Student: How does a nanobody handle a site where aromatic and aliphatic side chains lie among both acidic and basic ones? The target here is a bacterial DUF3768 domain-containing protein.

Target: MDAIMNDVKVQRIALLNDAFRKSGFGVVLTCGVQSVHDLQVLLKAVREFNSFDENNDPYGERDFGRINWFGDKVFWKIDYYNRSMDAWEDPLSPNCQRVLTVMLADEY

Starting nanobody: QVQLVESGGGLVQAGGSLRLSCAASGSTFFINVMGWYRQAPGKQRELVAAIRSSGGTKYGDFVKGRFTISRGNAKNTVYLQMNSLSVEDTAVYYCAAKDSANRSDDPDYWGQGTQVTVSS

The predicted pose of the binder on its target:
Amino acid sequence: MDAIMNDVKVQRIALLNDAFRKSGFGVVLTCGVQSVHDLQVLLKAVREFNSFDENNDPYGERDFGRINWFGDKVFWKIDYYNRSMDAWEDPLSPNCQRVLTVMLADEY
Amino acid sequence: QVQLVESGGGLVQAGGSLRLSCAASGSTFFINVMGWYRQAPGKQRELVAAIRSSGGTKYGDFVKGRFTISRGNAKNTVYLQMNSLSVEDTAVYYCAAKDSANRSDDPDYWGQGTQVTVSS
Repeated sequence: MDAIMNDVKVQRIALLNDAFRKSGFGVVLTCGVQSVHDLQVLLKAVREFNSFDENNDPYGERDFGRINWFGDKVFWKIDYYNRSMDAWEDPLSPNCQRVLTVMLADEY
Repeated sequence: QVQLVESGGGLVQAGGSLRLSCAASGSTFFINVMGWYRQAPGKQRELVAAIRSSGGTKYGDFVKGRFTISRGNAKNTVYLQMNSLSVEDTAVYYCAAKDSANRSDDPDYWGQGTQVTVSS
């Protein structure tokens, strides 16, 4: 029973994360990412990202990914904030403000 | 690079309650799971509770609804509310955190541990 409810929640979170990422809105770029080869094409690759598996997305929430981009290792990640952007918010809440950050691995 | 600081352990009578807290500091941007493990003398360390950045939770089978993990208002703070404690819950409780940039199944960071002792 609990496992079935968790699967439904995970599927809903993943759908919302995909929709958010594909929208291209709410994206934050670190300084290093702004200097990469063909930034606009990289951002398109982030929107279209679909390389999820058990190793890189073990919880199935589709909230993190890695892209090898012309010698750069690029990460993207979705975080969940309240409307004031000062605390965590439930990703299923209508008040959730998602932010997608794109950064270089060596900036982490 | 990440430091985990636990608090809230101590001595409690059977049937009682304790609340553990853990705060992470340092390079925490990619921390995607925080939680607690415990280890009693002569036993293997075992998962007590974990919470993902999305709020999803997982509990060890022995918890049986007695413990609740939750997030604090501040990012990178988690709590473990432990109710209906019994002598079998006596152990060192360790805060743990997992970094999504690392692909290991095991936690990447561990706290120093806090002793929980349940007396009959």

Tutor: It has to cover nonpolar surface without burying charges that lack a partner. The structures and binding effects we discuss are all computed, so experiments might disagree. Each step mutates the binder's parent sequence, meaning the best design so far.

Student: Take S100L in CDR3. The serine rests against target F64.

Tutor: It is predicted to be neutral, so the parent sequence stays. Leucine also reaches target K77 and makes a backbone hydrogen bond to target R66, while binder F29 loses its backbone bond to K77. These changes may cancel.

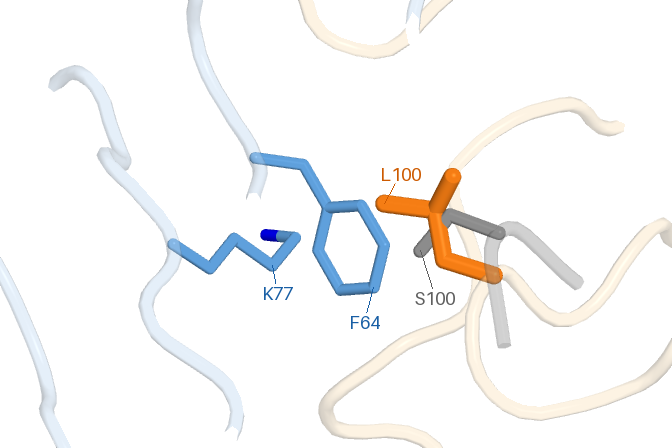
S100L beside target F64 and K77, with the old side chain gray, the new one orange and target residues blue. Here and below, any dashes link polar atoms that lie close in one sampled model; the description keeps to bonds found in a majority of the models.

Student: What about K98Y, where the CDR3 lysine only grazes target Y59?

Tutor: Predicted affinity decreases, and the mutation is dropped. The complex cannot be modelled reliably, so no contacts explain why.

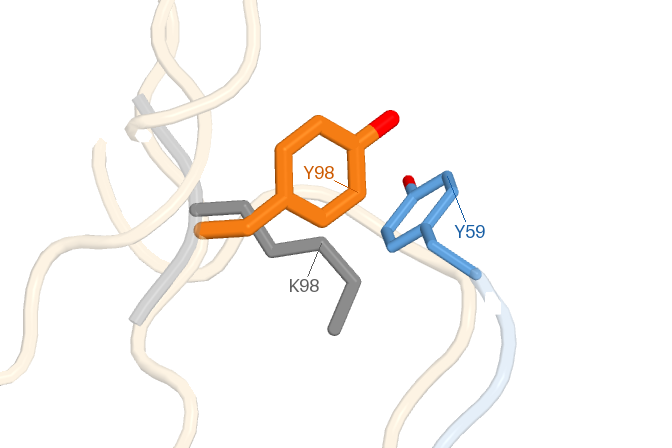
K98Y near target Y59.

Student: Next come S53D, D99V and A101D. In CDR2, the S53 backbone hydrogen-bonds to target W88. In CDR3, D99 bonds to target Y108, while A101 touches target F75 and Y108 and bonds through its backbone to target R66.

Tutor: Together they are predicted to be neutral, and none is kept. D53 forms a salt bridge with target K77, and D101 with target R66. But D53 also sits near the target's acidic D79, V99 has no stable partner, and hydrogen bonds vanish elsewhere, which plausibly offsets the gains.

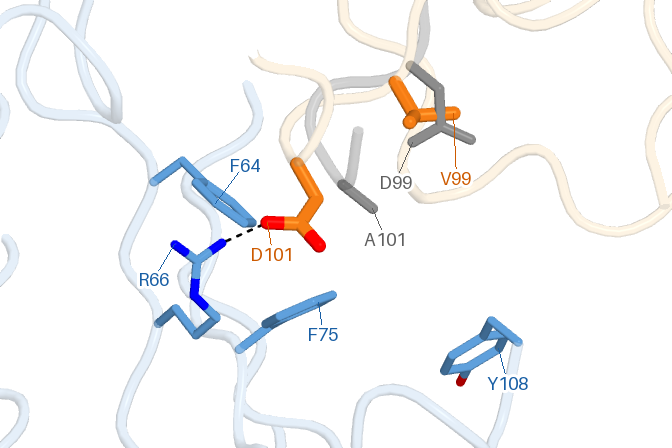
A101D and D99V with target F64, R66, F75 and Y108.

Student: And R52Y with S100M? R52 in CDR2 lies against target Y59 and pairs with target E61, while S100 touches target F64.

Tutor: The modelled interaction gets much weaker, with no dependable binding geometry. Losing the salt bridge is a reasonable suspect, though the methionine could contribute.

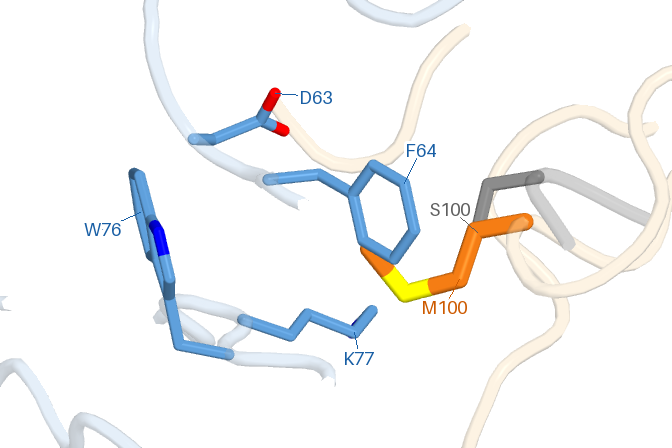
S100M among target D63, F64, W76 and K77.

Student: How do S53I and G55M fare in CDR2? S53 has its backbone bond to target W88, which G55 just brushes.

Tutor: They are computed to be strongly unfavorable, and the binder's placement becomes uncertain. Two larger side chains may crowd the loop, or it may need glycine's flexibility.

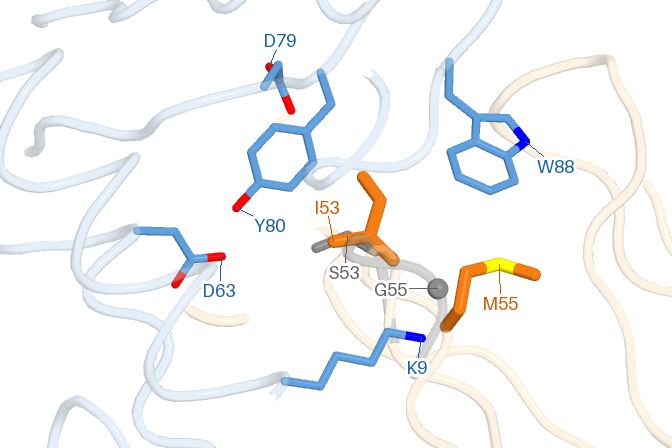
S53I and G55M near target D63, D79, Y80 and W88.

Student: CDR1 now gets F29I and F30Y. Both phenylalanines contact target K77, M103 and Y108. F29 also meets target T101, and F30 meets target F64 and F75.

Tutor: The pair is predicted to be deleterious, and no trustworthy structure emerges. A branched side chain at 29 or an added hydroxyl at 30 might fit this largely nonpolar patch poorly.

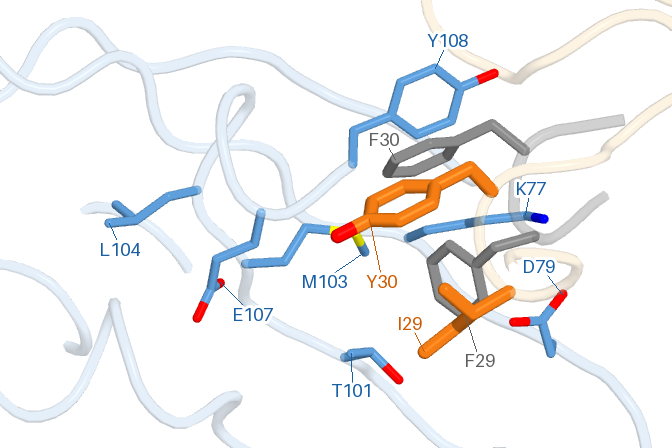
F29I and F30Y with target K77, T101, M103 and Y108.

Student: What of R52N with S100D? Again, the arginine contacts target Y59 and E61, and the serine target F64.

Tutor: Predicted affinity decreases steeply, so the starting design remains the parent sequence. The bound orientation is unclear. Asparagine, like tyrosine, cannot form the salt bridge to E61, which suggests that the charge matters. Both steps also change position 100, however, and aspartate may sit badly against F64.

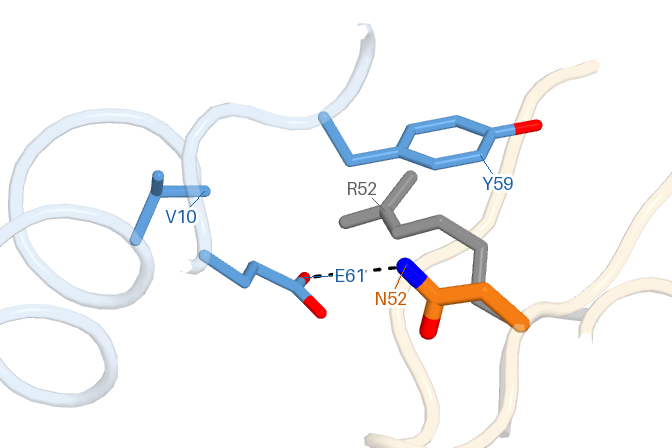
R52N near target V10, Y59 and E61.

Student: What does F30L alone do? The phenylalanine touches target F64, F75, K77, M103 and Y108.

Tutor: Predicted affinity increases, and F30L enters the parent sequence. Leucine keeps target F75, M103 and Y108 but gives up F64 and K77, and binder S27 and D99 lose their bonds to Y108. The contacts alone don't explain the gain, though a smaller hydrophobic residue may settle with less strain.

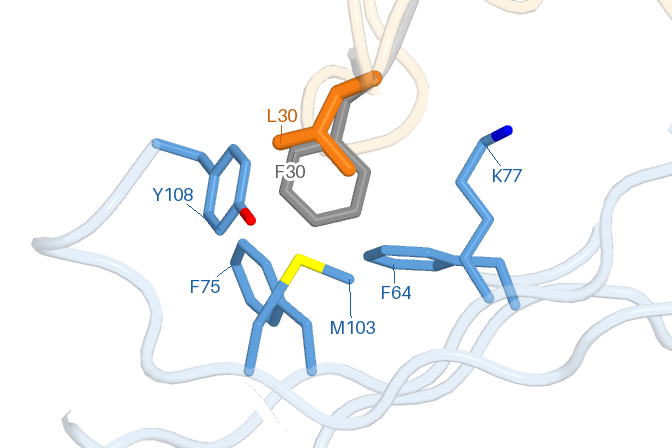
F30L against target F64, F75, K77, M103 and Y108.

Student: On that background, consider K98R and S100P, replacing residues that skim target Y59 and touch target F64, respectively.

Tutor: The modelled interaction gets weaker, and both are discarded. R98 bonds to the backbone of target N55, and P100 keeps F64 while adding a backbone bond to target R66. Those additions don't account for a loss, but proline may constrain the loop awkwardly.

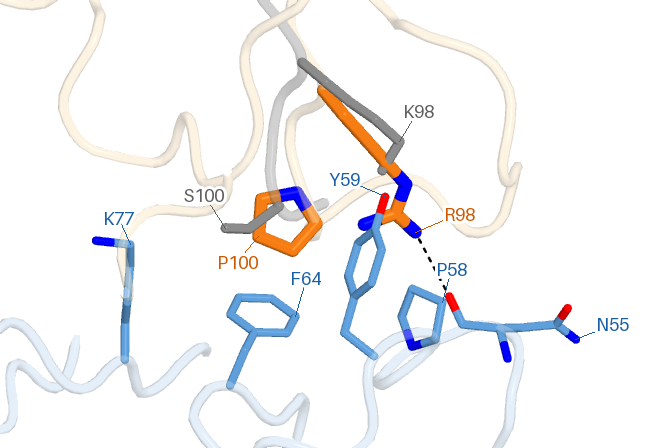
K98R and S100P near target N55, Y59, F64 and K77.

Student: What happens with S53R, at the serine whose backbone bonds to target W88?

Tutor: Predicted affinity decreases sharply, so serine stays. There is no credible bound arrangement to inspect. Perhaps the long, charged side chain cannot be accommodated in this background.

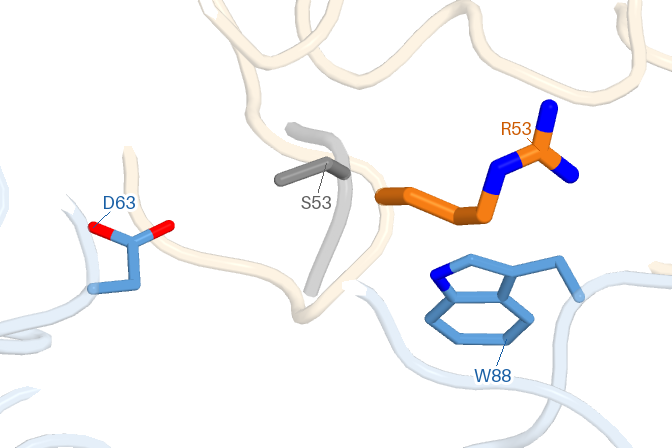
S53R beside target D63 and W88.

Student: Then K98E with A101L? K98 hardly reaches target Y59, and A101 touches target F75 and makes a backbone bond to target R66.

Tutor: Predicted affinity is about unchanged, and neither is retained. E98 hydrogen-bonds to Y59, while L101 covers target F64 and F75 without the R66 bond. Binder S27 regains a backbone bond and F29 loses one, so this looks like an even trade.

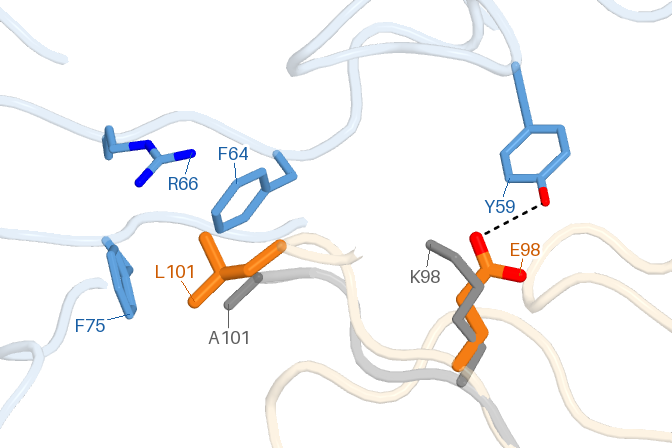
K98E and A101L with target Y59, F64, R66 and F75.

Student: And A101L by itself, from the same alanine contacts?

Tutor: This too is predicted to be neutral and is left out. Leucine lies against target F64, R66 and F75, but the extra packing may only repay the lost backbone bond to R66.

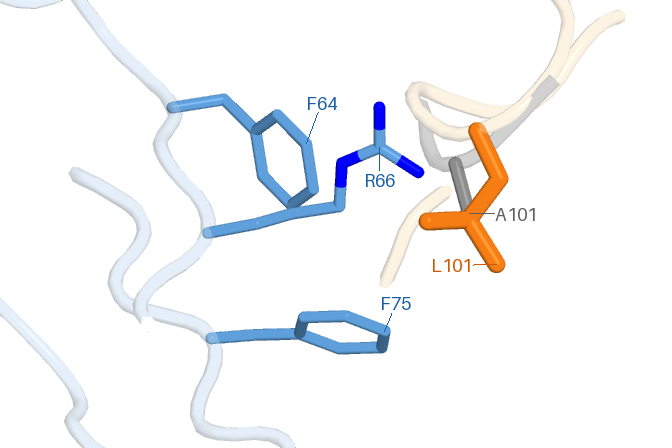
A101L against target F64, R66 and F75.

Student: The next step combines S53R and S100L, at the serines contacting target W88 and F64.

Tutor: The combination is computed to be favorable, and both join F30L in the parent sequence. R53 keeps the W88 bond, forms salt bridges with target D63 and D79, and bonds to the backbones of target D63 and I78. L100 contacts target F64 and K77, with a backbone bond to R66. Binder K75 loses a salt bridge to target D79.

Separately, S53R is predicted to be very deleterious, and S100L neutral in the starting design. Leucine may therefore steady an arrangement that lets arginine reach the acidic pair.

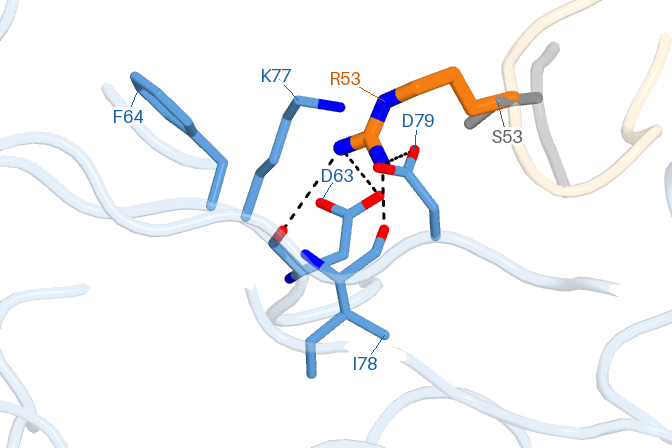
S53R among target D63, F64, K77, I78 and D79.

Student: What about the neighboring S54F? That serine hydrogen-bonds to target E61.

Tutor: It is predicted to be highly deleterious and is rejected. The bound geometry is unresolved, but phenylalanine has no hydroxyl to offer E61 and may be too bulky.

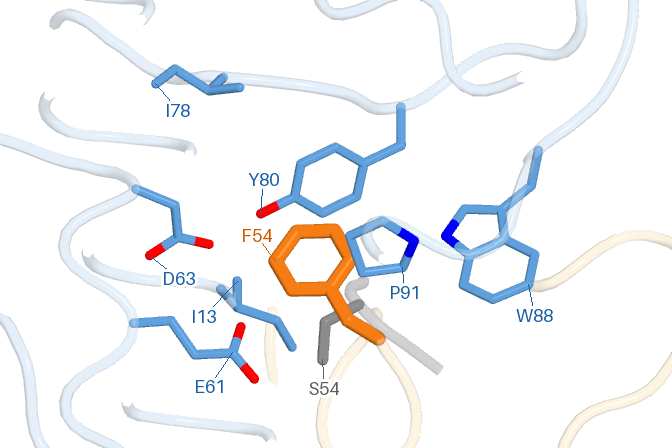
S54F near target I13, E61, Y80 and W88.

Student: Now F29W, L100F and R103S. F29 contacts target K77, T101, M103 and Y108, L100 contacts target F64 and K77, and R103 in CDR3 lies against the like-charged target R66.

Tutor: The trio is computed to be unfavorable, so the parent sequence stands. W29 keeps the same partners, F100 loses K77, and S103 leaves R66 and only grazes target N55. Lost packing may outweigh any relief of repulsion, though no single mutation can be blamed.

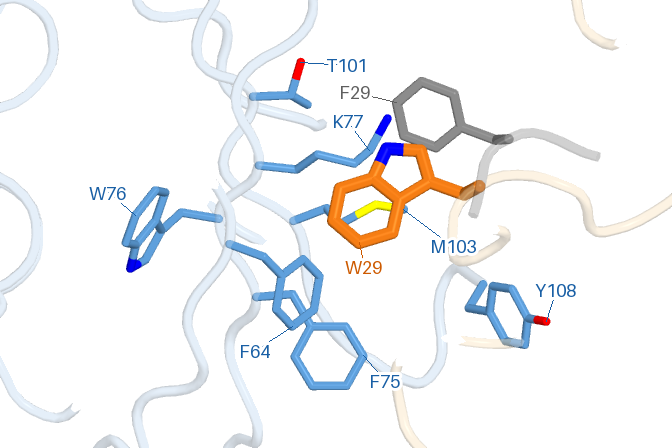
F29W with target K77, T101, M103 and Y108.

Student: How about G56I, A101L and S104D? G56 in CDR2 and S104 in CDR3 have no consistent target contact, while A101 still meets target F75 and R66.

Tutor: The modelled interaction gets stronger, and all three are carried forward. I56 reaches N6 and V10 on a target helix, L101 lies against target F64 and R66, and D104 has no stable partner. Some hydrogen bonds are lost, including those from the binder's backbone to R66. The new helix contact is a plausible source of the gain, since A101L alone is predicted to be neutral in an earlier background, but nothing isolates it.

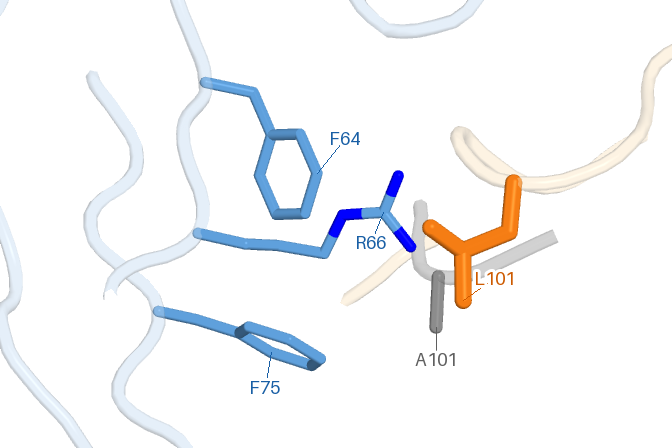
A101L with target F64, R66 and F75.

Student: Suppose R53S and L101A restore the original residues. R53 pairs with target D63 and D79, and L101 touches target F64 and R66.

Tutor: Predicted affinity decreases, so arginine and leucine stay. S53 keeps only the backbone bond to target W88. A101 recovers its contact with target F75 and its bond to R66, while binder L30 loses target Y108. The missing salt bridges probably matter, though the two reversions cannot be separated.

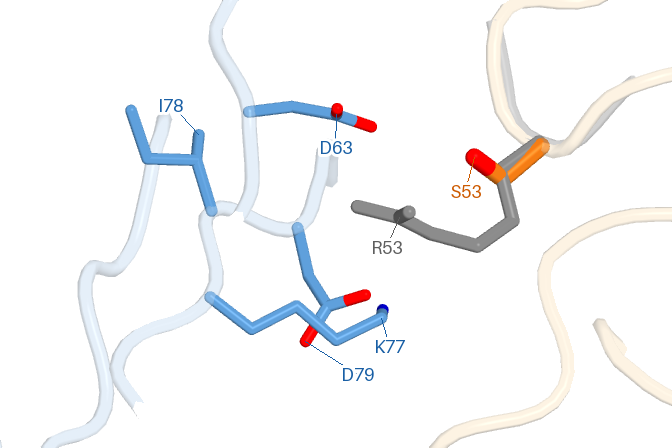
R53S beside target D63, K77, I78 and D79.

Student: And S54Y, at the serine bonded to target E61?

Tutor: It is computed to be very unfavorable, and no reliable complex emerges. Tyrosine has a hydroxyl yet fares like phenylalanine, which suggests there is too little room for a ring.

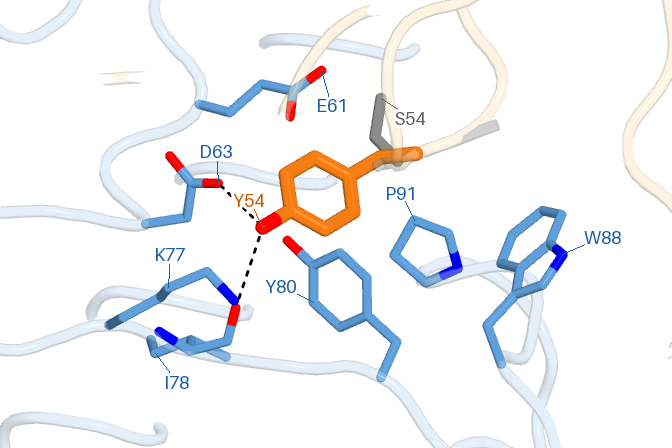
S54Y near target E61, D63, Y80 and W88.

Student: What do R53E, K98L and L100V do? R53 bridges target D63 and D79, K98 skims target Y59, and L100 touches target F64 and K77.

Tutor: They are predicted to be deleterious, and none is kept. E53 pairs with target K77 but faces the like charges of D63 and D79. L98 remains marginal, and the shorter V100 no longer reaches K77. Repulsion and reduced packing may both contribute.

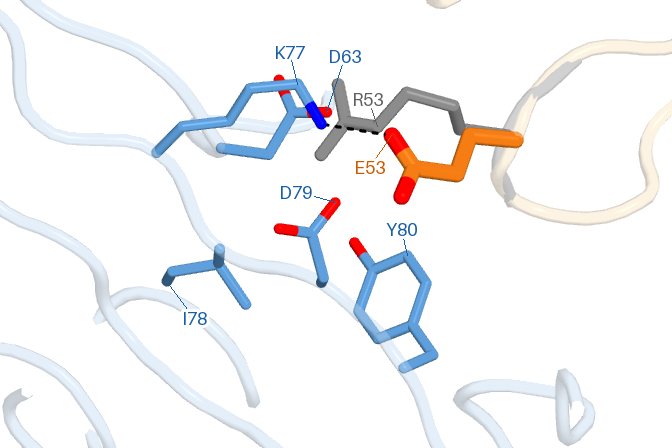
R53E among target D63, K77, I78, D79 and Y80.

Student: Which design comes out best overall?

Tutor: The one carrying F30L, S53R, G56I, S100L, A101L and S104D. Its predicted affinity is far higher than that of the start, with moderate confidence in the modelled interface.

Final nanobody: QVQLVESGGGLVQAGGSLRLSCAASGSTFLINVMGWYRQAPGKQRELVAAIRRSGITKYGDFVKGRFTISRGNAKNTVYLQMNSLSVEDTAVYYCAAKDLLNRDDDPDYWGQGTQVTVSS

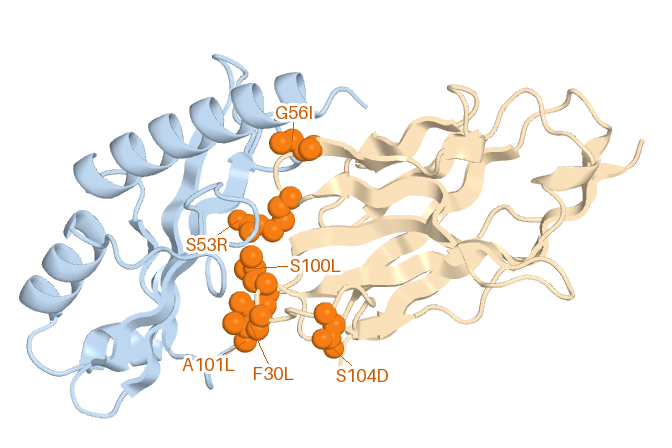
The final complex, with the target pale blue, the binder pale orange and side chains that differ from the start as orange spheres.

Student: So what does this target want from a binder?

Tutor: The predictions favor positive charge in CDR2, with R52 against target E61 and R53 reaching target D63 and D79, although R53 is favored only in designs that also have L100. They favor a small serine at 54 bonding to E61. Isoleucine at 56 may add useful contact with the target helix.

For the nonpolar surface around target F64, F75, M103 and Y108, they favor phenylalanine at binder position 29 and leucines at 30 and 100, with weaker evidence for leucine at 101. They argue against aromatic rings at 54 and tyrosine at 98. Less certainly, because those mutations come in groups, they also argue against removing the charge at 52, enlarging G55, or placing glutamate at 53 beside the target's acidic pair.